# Designing a nanobody against the helix-turn-helix domain of RamR

The target was the LuxR-type helix-turn-helix domain of RamR, a response regulator from Streptomyces coelicolor. The site combined helical surfaces with the loops near both ends of the domain. All structures and binding effects described here were computed, and none was measured.

Target sequence: LKGAEMPLTTRELGVLTLASQGAPIAEIAARLHLSRGTVRNYMATAVRKVGARNRVDAIRIVQSAG

Starting nanobody: QVQLVESGGGLVQPGGSLRLSCAASGFTLNNYMMGWFRQDPGKEREFVAALLAGRNISAYADSVKGRFTISRDNAKNTLYLQMNNPKPEDTAVYYCARAKGKLGLGLPSDYDYWGQGTQVTVSS

The two are predicted to dock like this:
Amino acid sequence: LKGAEMPLTTRELGVLTLASQGAPIAEIAARLHLSRGTVRNYMATAVRKVGARNRVDAIRIVQSAG
Amino acid sequence: QVQLVESGGGLVQPGGSLRLSCAASGFTLNNYMMGWFRQDPGKEREFVAALLAGRNISAYADSVKGRFTISRDNAKNTLYLQMNNPKPEDTAVYYCARAKGKLGLGLPSDYDYWGQGTQVTVSS
Repeated sequence: LKGAEMPLTTRELGVLTLASQGAPIAEIAARLHLSRGTVRNYMATAVRKVGARNRVDAIRIVQSAG
Repeated sequence: QVQLVESGGGLVQPGGSLRLSCAASGFTLNNYMMGWFRQDPGKEREFVAALLAGRNISAYADSVKGRFTISRDNAKNTLYLQMNNPKPEDTAVYYCARAKGKLGLGLPSDYDYWGQGTQVTVSS
């Protein structure tokens, strides 16, 4: 499975970035000025777009470099 | 020493296309998240696009999504921004930048090296 080849939005990049730093959903929501539900939706979309099976997998993928 | 040198800017008509290049030296481009930003006089730099380290995973500002494409050529150690269907509001100085880390929030403060910029003017 290659990344879904769909690009991320700025919000999706932001959610992945903060999650990769260990921030829980509530903290991400506060820092980006979004609801927790919206953060969960952005996270789910970002996970799919990077070709990951779940949040942990997505973080591993985006933090790895070739 | 890390250097980023942008080129390819100029005058373009609406509906045309233009490709910006960013030649990187002093580091391997593929090992870092790279970004394109743009700036109007008197304003702060605005995020345009980013390409994640080691992956073909990209991110775009809503204003350019579907029109601009970020890419890299690892053999040439060069980052590109393909600007299709440009609009007058895309007129700006465009900057190539290297992120401090593997990821960032798309803010200028997430980047520690910048090129000199290249002017893009979209005629009305």

Residues are numbered sequentially along each chain, without an antibody numbering scheme. In the starting model, the binder's CDR2 loop and neighboring framework lay against target Leu8, Val50, Ile61 and Val62, while CDR3 covered the helix bearing target Gly14, Thr17 and Leu18. In each round, a script mutated the best binder so far, called the incumbent, and the variant was compared with it.

## The CDR3 tip and the two ends of CDR2

In round 1, p.Gly104Asp + p.Leu105Glu ranked far lower than the starting design. The backbone of binder Gly104 had hydrogen-bonded to target Thr17, while Leu105 rested on target Gly14, Thr17 and Leu18. The variant could not be placed reliably on the target. Burying carboxylates on this uncharged patch was probably costly, although the effects of the mutations could not be separated.

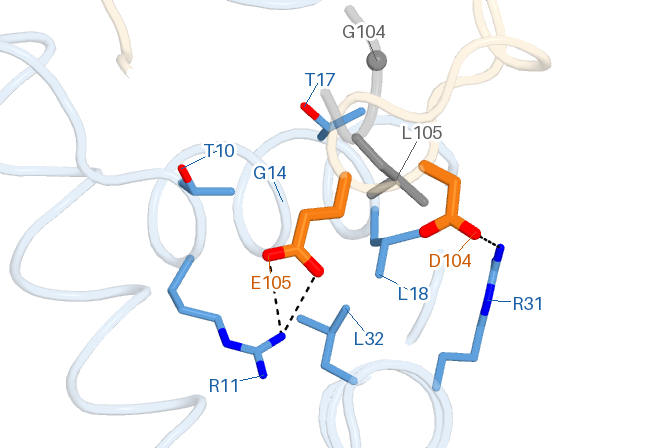
The p.Gly104Asp + p.Leu105Glu mutations near target Gly14, Thr17 and Leu18, with old side chains in gray, new ones in orange and target residues in blue. These views use one predicted model apiece and draw its polar contacts as dashes; only those that persist from model to model count as bonds in the text.

Round 2 introduced p.Ala53Leu, and predicted binding was much stronger. Alanine at this CDR2 position had only grazed target Ser64 and Ala65, whereas leucine lay against both and reached Gln63. Binder Lys102 also gained a hydrogen bond to the backbone of target Gln63. The larger nonpolar side chain apparently covered surface that alanine had left open. This variant became the incumbent.

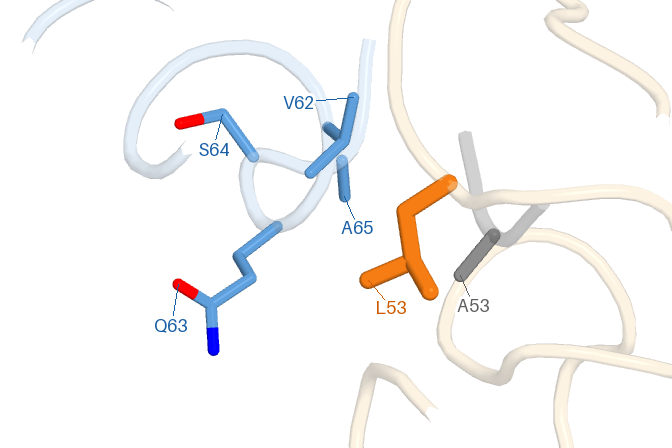
The p.Ala53Leu mutation beside target Val62, Gln63, Ser64 and Ala65.

In round 3, p.Ala59Leu was predicted to destabilize the complex severely. Binder Ala59, at the far end of CDR2, had nestled against target Leu8 and Leu13, and leucine left no dependable binding arrangement. Its neighbors, Ser58 and Tyr60, both formed backbone hydrogen bonds with target Leu8, so the chains probably ran too close here to admit more bulk. Alanine stayed.

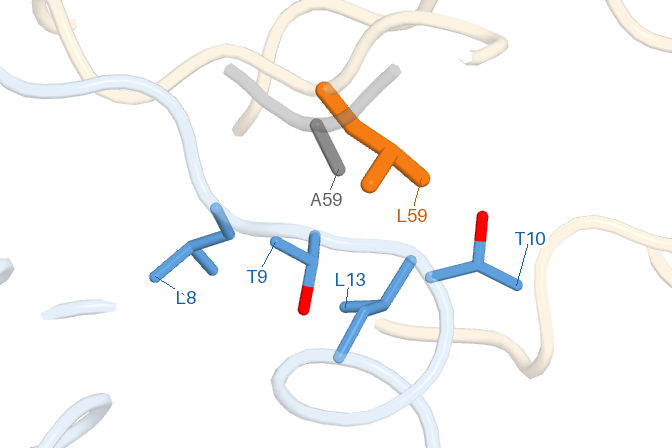
The p.Ala59Leu mutation next to target Leu8, Thr9, Thr10 and Leu13.

## The middle of CDR2 and the surrounding rim

The round 4 pair, p.Asn30Arg + p.Ile57Gln, was predicted to boost binding. In CDR1, Arg30 made only glancing contact with target Ala65, much as asparagine had. In CDR2, Gln57 kept isoleucine's contacts with target Leu8 and Val50, reached Val62 and hydrogen-bonded to the backbone of Met6. Binder Gly54 gained a backbone hydrogen bond with target Ser64, while Lys102 lost its bond to target Gln63.

Glutamine's nonpolar stem and polar tip seemed suited to a hydrophobic patch bordered by exposed backbone, but this round could not assign the credit. Both mutations entered the incumbent.

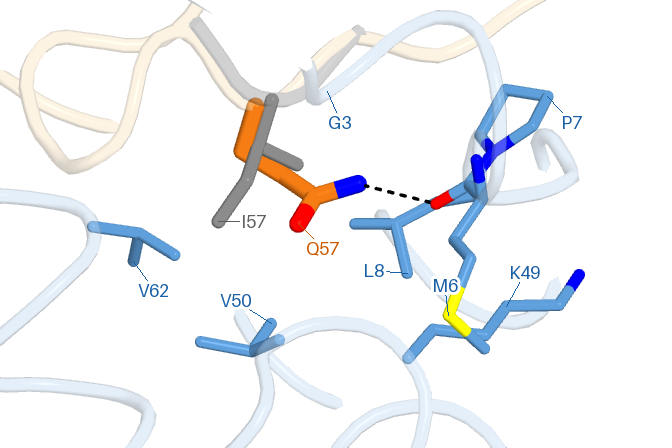
The p.Ile57Gln mutation among target Met6, Leu8, Val50 and Val62.

With p.Arg55Lys in round 5, the ranking was essentially unchanged. Binder Arg55, in CDR2, had hydrogen-bonded to the backbone of target Val50 and Gly51 and leaned on Ile61. Lysine made no persistent contact with the target, which suggested that those interactions were dispensable when a long, positively charged side chain remained. The incumbent kept arginine.

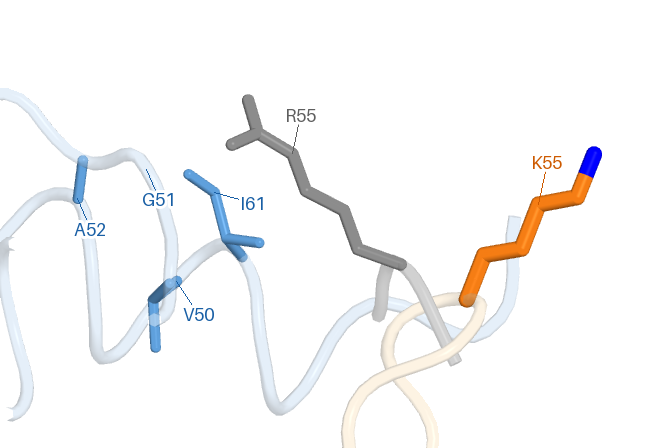
The p.Arg55Lys mutation near target Val50, Gly51, Ala52 and Ile61.

Round 6 combined p.Asn56Arg + p.Lys102His, and the variant was predicted to bind worse. Asn56 in CDR2 had brushed target Leu1, Gly3 and Ala4, while arginine found no lasting partner. In CDR3, His102 retained lysine's contact with target Gln63 and added a hydrogen bond to its backbone. These contacts did not explain the decline, and neither mutation was kept.

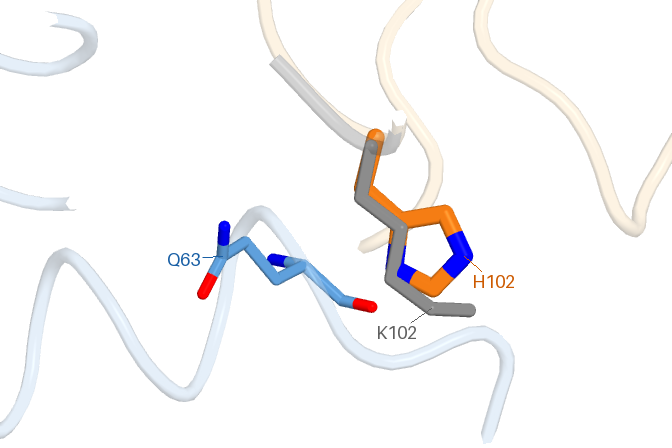
The p.Lys102His mutation beside target Gln63.

Predicted binding was far weaker in round 7, with p.Gly54Trp + p.Arg55Tyr. Binder Gly54 had made backbone hydrogen bonds with target Val62 and Ser64. Tryptophan replaced them with side-chain contacts to target Leu16, Val50, Ile61, Val62 and Ala65, while Tyr55 gave up arginine's partners and touched target Leu1.

Binder Leu52 and Leu53 both lost interactions with target Val62, and new CDR3 contacts did not compensate. The aromatic rings had probably displaced CDR2, though either could have been responsible. The pair was discarded.

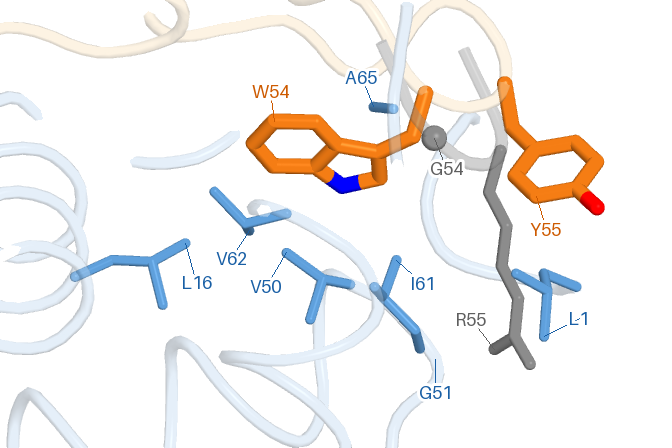
The p.Gly54Trp + p.Arg55Tyr mutations with target Leu1, Leu16, Val50, Ile61, Val62 and Ala65.

In round 8, p.Arg55Leu ranked far below the incumbent. Leucine preserved the contact with target Ile61 but could not hydrogen-bond to the backbone of Val50 and Gly51. Lysine had also lacked those bonds at no apparent cost, so their loss was an incomplete explanation. More plausibly, this position favored a flexible, positively charged side chain over a branched hydrophobic one. Arginine remained.

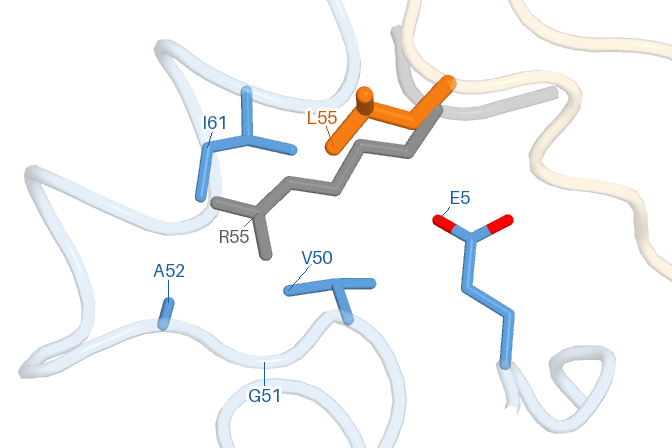
The p.Arg55Leu mutation near target Val50, Gly51, Ala52 and Ile61.

Round 9 tested p.Asn56Trp, which was predicted to diminish binding sharply. Asparagine had only skimmed the target's N-terminal residues, yet with tryptophan the model found no convincing complex. The light contacts did not account for so large an effect. A bulky ring may have disturbed the CDR2 turn, and it was not adopted.

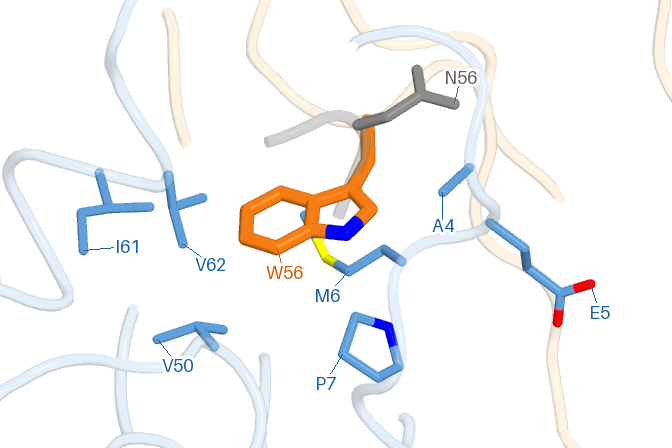
The p.Asn56Trp mutation near target Ala4, Glu5, Met6, Pro7 and Val50.

## CDR2 between the target's terminal segments

The p.Gln57Tyr variant of round 10 was predicted to bind much worse. Tyrosine hydrogen-bonded to the backbone of target Val50 and touched Val50, Ile61 and Val62, but abandoned glutamine's interactions with target Met6 and Leu8. Binder Leu53 and Gly54 also lost their backbone bonds with target Val62, and Arg55 lost its bond to target Gly51. The rigid ring seemed to gain its contacts by shifting the rest of the loop, and glutamine was retained.

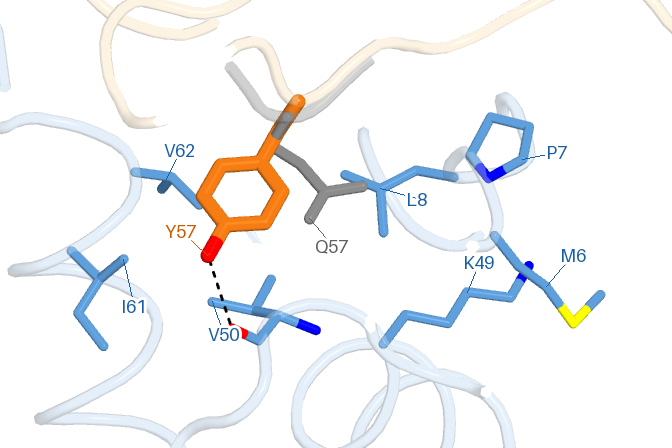
The p.Gln57Tyr mutation among target Met6, Leu8, Val50, Ile61 and Val62.

Round 11 brought p.Leu53Gly and a far lower ranking. Leucine had spanned target Gln63, Ser64 and Ala65, whereas glycine scarcely reached Ala65. The backbone hydrogen bonds from binder positions 53 and 54 to the target disappeared, as did the contact between binder Leu52 and target Leu13. Leu53, which stayed, therefore appeared both to cover target surface and to steady its neighbors.

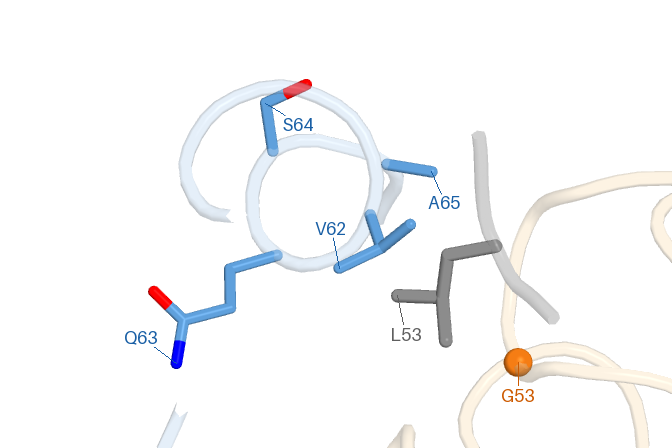
The p.Leu53Gly mutation beside target Val62, Gln63, Ser64 and Ala65.

In round 12, p.Leu53Tyr + p.Leu105Ala was predicted to destabilize the complex. Tyr53 still covered target Gln63, Ser64 and Ala65 but lacked the backbone bond with Val62, and binder Gly54 lost its bond with target Ser64. In CDR3, Ala105 touched target Thr17 and hydrogen-bonded to it through its own backbone, but no longer reached Gly14 or Leu18. Either a shifted CDR2 or reduced coverage of the helix could have caused the decline. Both leucines were kept.

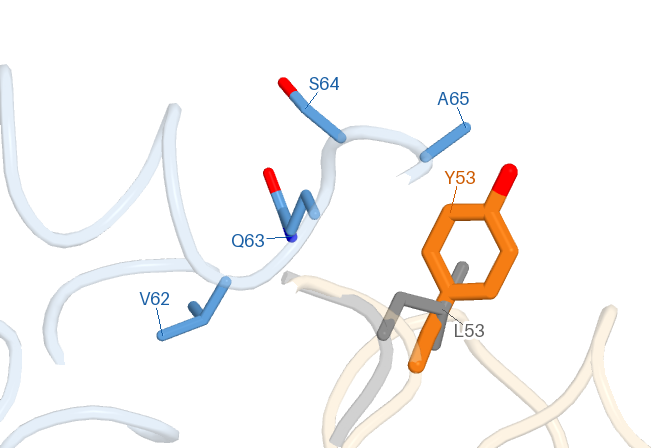
The p.Leu53Tyr mutation against target Val62, Gln63, Ser64 and Ala65.

Round 13 made the single mutation p.Gln57Leu, and predicted binding was weaker. Leucine still touched target Val50 and Val62, but it lost Leu8 and had no polar group for the backbone of Met6. Binder Leu53 and Arg55 also lost hydrogen bonds, to target Val62 and Val50 respectively. Because leucine resembles glutamine in size, the result suggested that the amide tip mattered. The incumbent was unchanged.

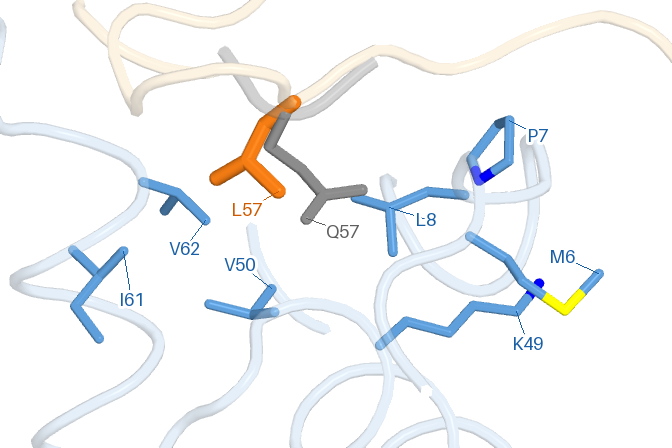
The p.Gln57Leu mutation among target Met6, Leu8, Val50 and Val62.

For p.Leu53His + p.Gln57Ala in round 14, the ranking was much lower. No trustworthy placement of the binder emerged. Histidine put a polar ring where leucine had covered target Gln63 to Ala65, and alanine removed most of the side chain that had linked target Met6, Leu8, Val50 and Val62. Both changes may have loosened CDR2, but their shares were unknown. Neither was carried forward.

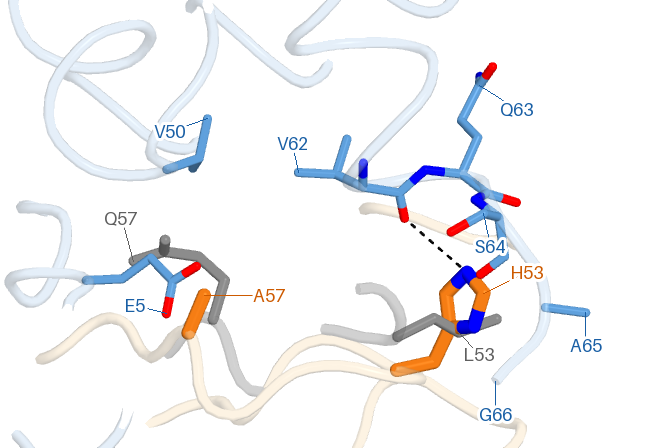
The p.Leu53His + p.Gln57Ala mutations near target Val50, Val62, Gln63, Ser64 and Ala65.

In round 15, p.Ser58Tyr was predicted to diminish binding greatly. This CDR2 position kept its backbone pairing with target Leu8 but lost serine's hydrogen bond to the backbone of target Gly3. Binder Gly54 and Arg55 lost bonds to target Ser64 and Val50, even as Leu103 gained contact with target Leu13 and Leu16. The ring may have tilted the binder by crowding the target's N-terminal loop. Serine stayed.

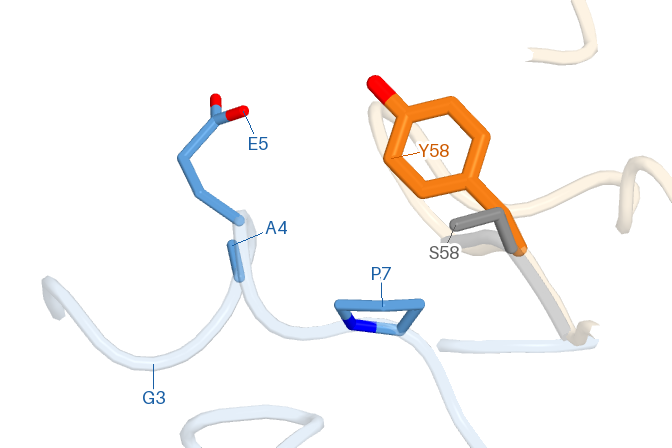
The p.Ser58Tyr mutation beside target Gly3, Ala4, Glu5 and Pro7.

## CDR3 along the helix, and the flanks of the CDR2 turn

Round 16 introduced p.Gly106Ala, which was predicted to stabilize the complex. Glycine at this CDR3 position had made only faint contact with target Leu13, while alanine settled against target Thr10. The methyl group probably filled a small gap and may also have restrained the loop. This variant became the incumbent.

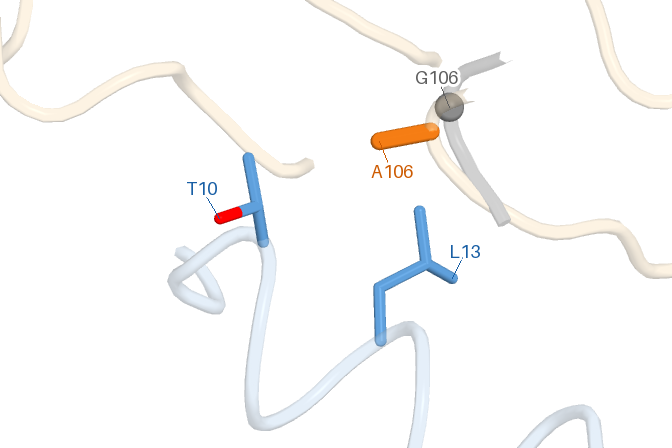
The p.Gly106Ala mutation next to target Thr10 and Leu13.

With p.Leu103Asp in round 17, the binder was predicted to bind far worse. Leu103 in CDR3 had bridged target Thr17 on one helix and Val62 and Gln63 on another. Aspartate left the position of the binder uncertain. A short, charged side chain presumably could not replace that nonpolar bridge and was costly to withdraw from water. Leucine was retained.

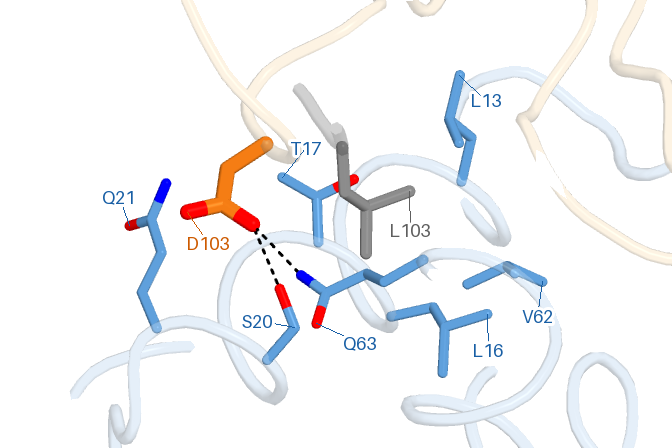
The p.Leu103Asp mutation among target Leu13, Leu16, Thr17, Val62 and Gln63.

In round 18, p.Leu53Ala + p.Gln57Ile ranked lower than the incumbent. The pair restored the starting residues at these CDR2 positions. Ala53 only brushed target Ser64, and Ile57 kept target Leu8 and Val50 but lost Val62 and glutamine's hydrogen bonds to the backbone of Gly3 and Met6. Binder Gly54 also lost its backbone bonds with target Val62 and Ser64. This agreed with the earlier single mutations at both positions, and the reversal was not kept.

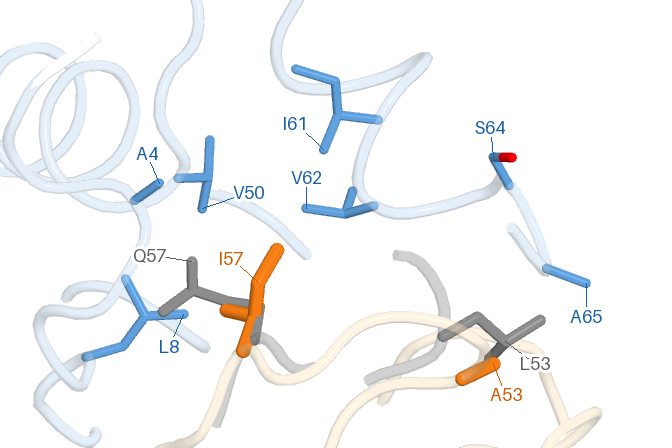
The p.Leu53Ala + p.Gln57Ile mutations near target Leu8, Val50, Val62, Ser64 and Ala65.

## The assembled interface

The best design was the round 16 variant, carrying p.Asn30Arg + p.Ala53Leu + p.Ile57Gln + p.Gly106Ala. It ranked far higher than the starting nanobody, and its interface was predicted with confidence. In this model, binder Arg30 hydrogen-bonded to the backbone of target Ala65, although its contribution was never isolated.

Final nanobody: QVQLVESGGGLVQPGGSLRLSCAASGFTLRNYMMGWFRQDPGKEREFVAALLLGRNQSAYADSVKGRFTISRDNAKNTLYLQMNNPKPEDTAVYYCARAKGKLGLALPSDYDYWGQGTQVTVSS

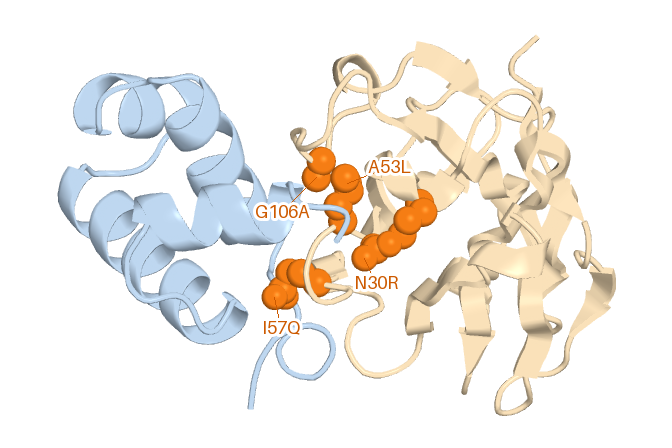
The final complex, with the target in pale blue, the binder in pale orange and the side chains that differ from the start as orange spheres.

## What the target wanted from a binder

The predictions favored a CDR2 that paired its backbone with target Leu8 on one side and Val62 and Ser64 on the other. Leucine suited binder position 53, covering target Gln63 to Ala65. Glutamine suited position 57, where its stem met hydrophobic residues and its amide reached the target's N-terminal backbone. Position 55 accepted arginine or lysine. Compact residues were favored at the remaining positions tested in the loop: Gly54, Asn56, Ser58 and Ala59.

In CDR3, the predictions favored leucine at position 103 to bridge the target's helices and alanine at 106 against target Thr10. Gly104 and Leu105 appeared to suit the surface around target Thr17, although they were only changed in combinations.

The changes to avoid were acidic residues at the CDR3 tip, aromatic rings in CDR2, leucine at binder positions 55, 57 or 59, and a smaller residue at 53. Added bulk was favored where it covered open surface and left the backbone hydrogen bonds intact.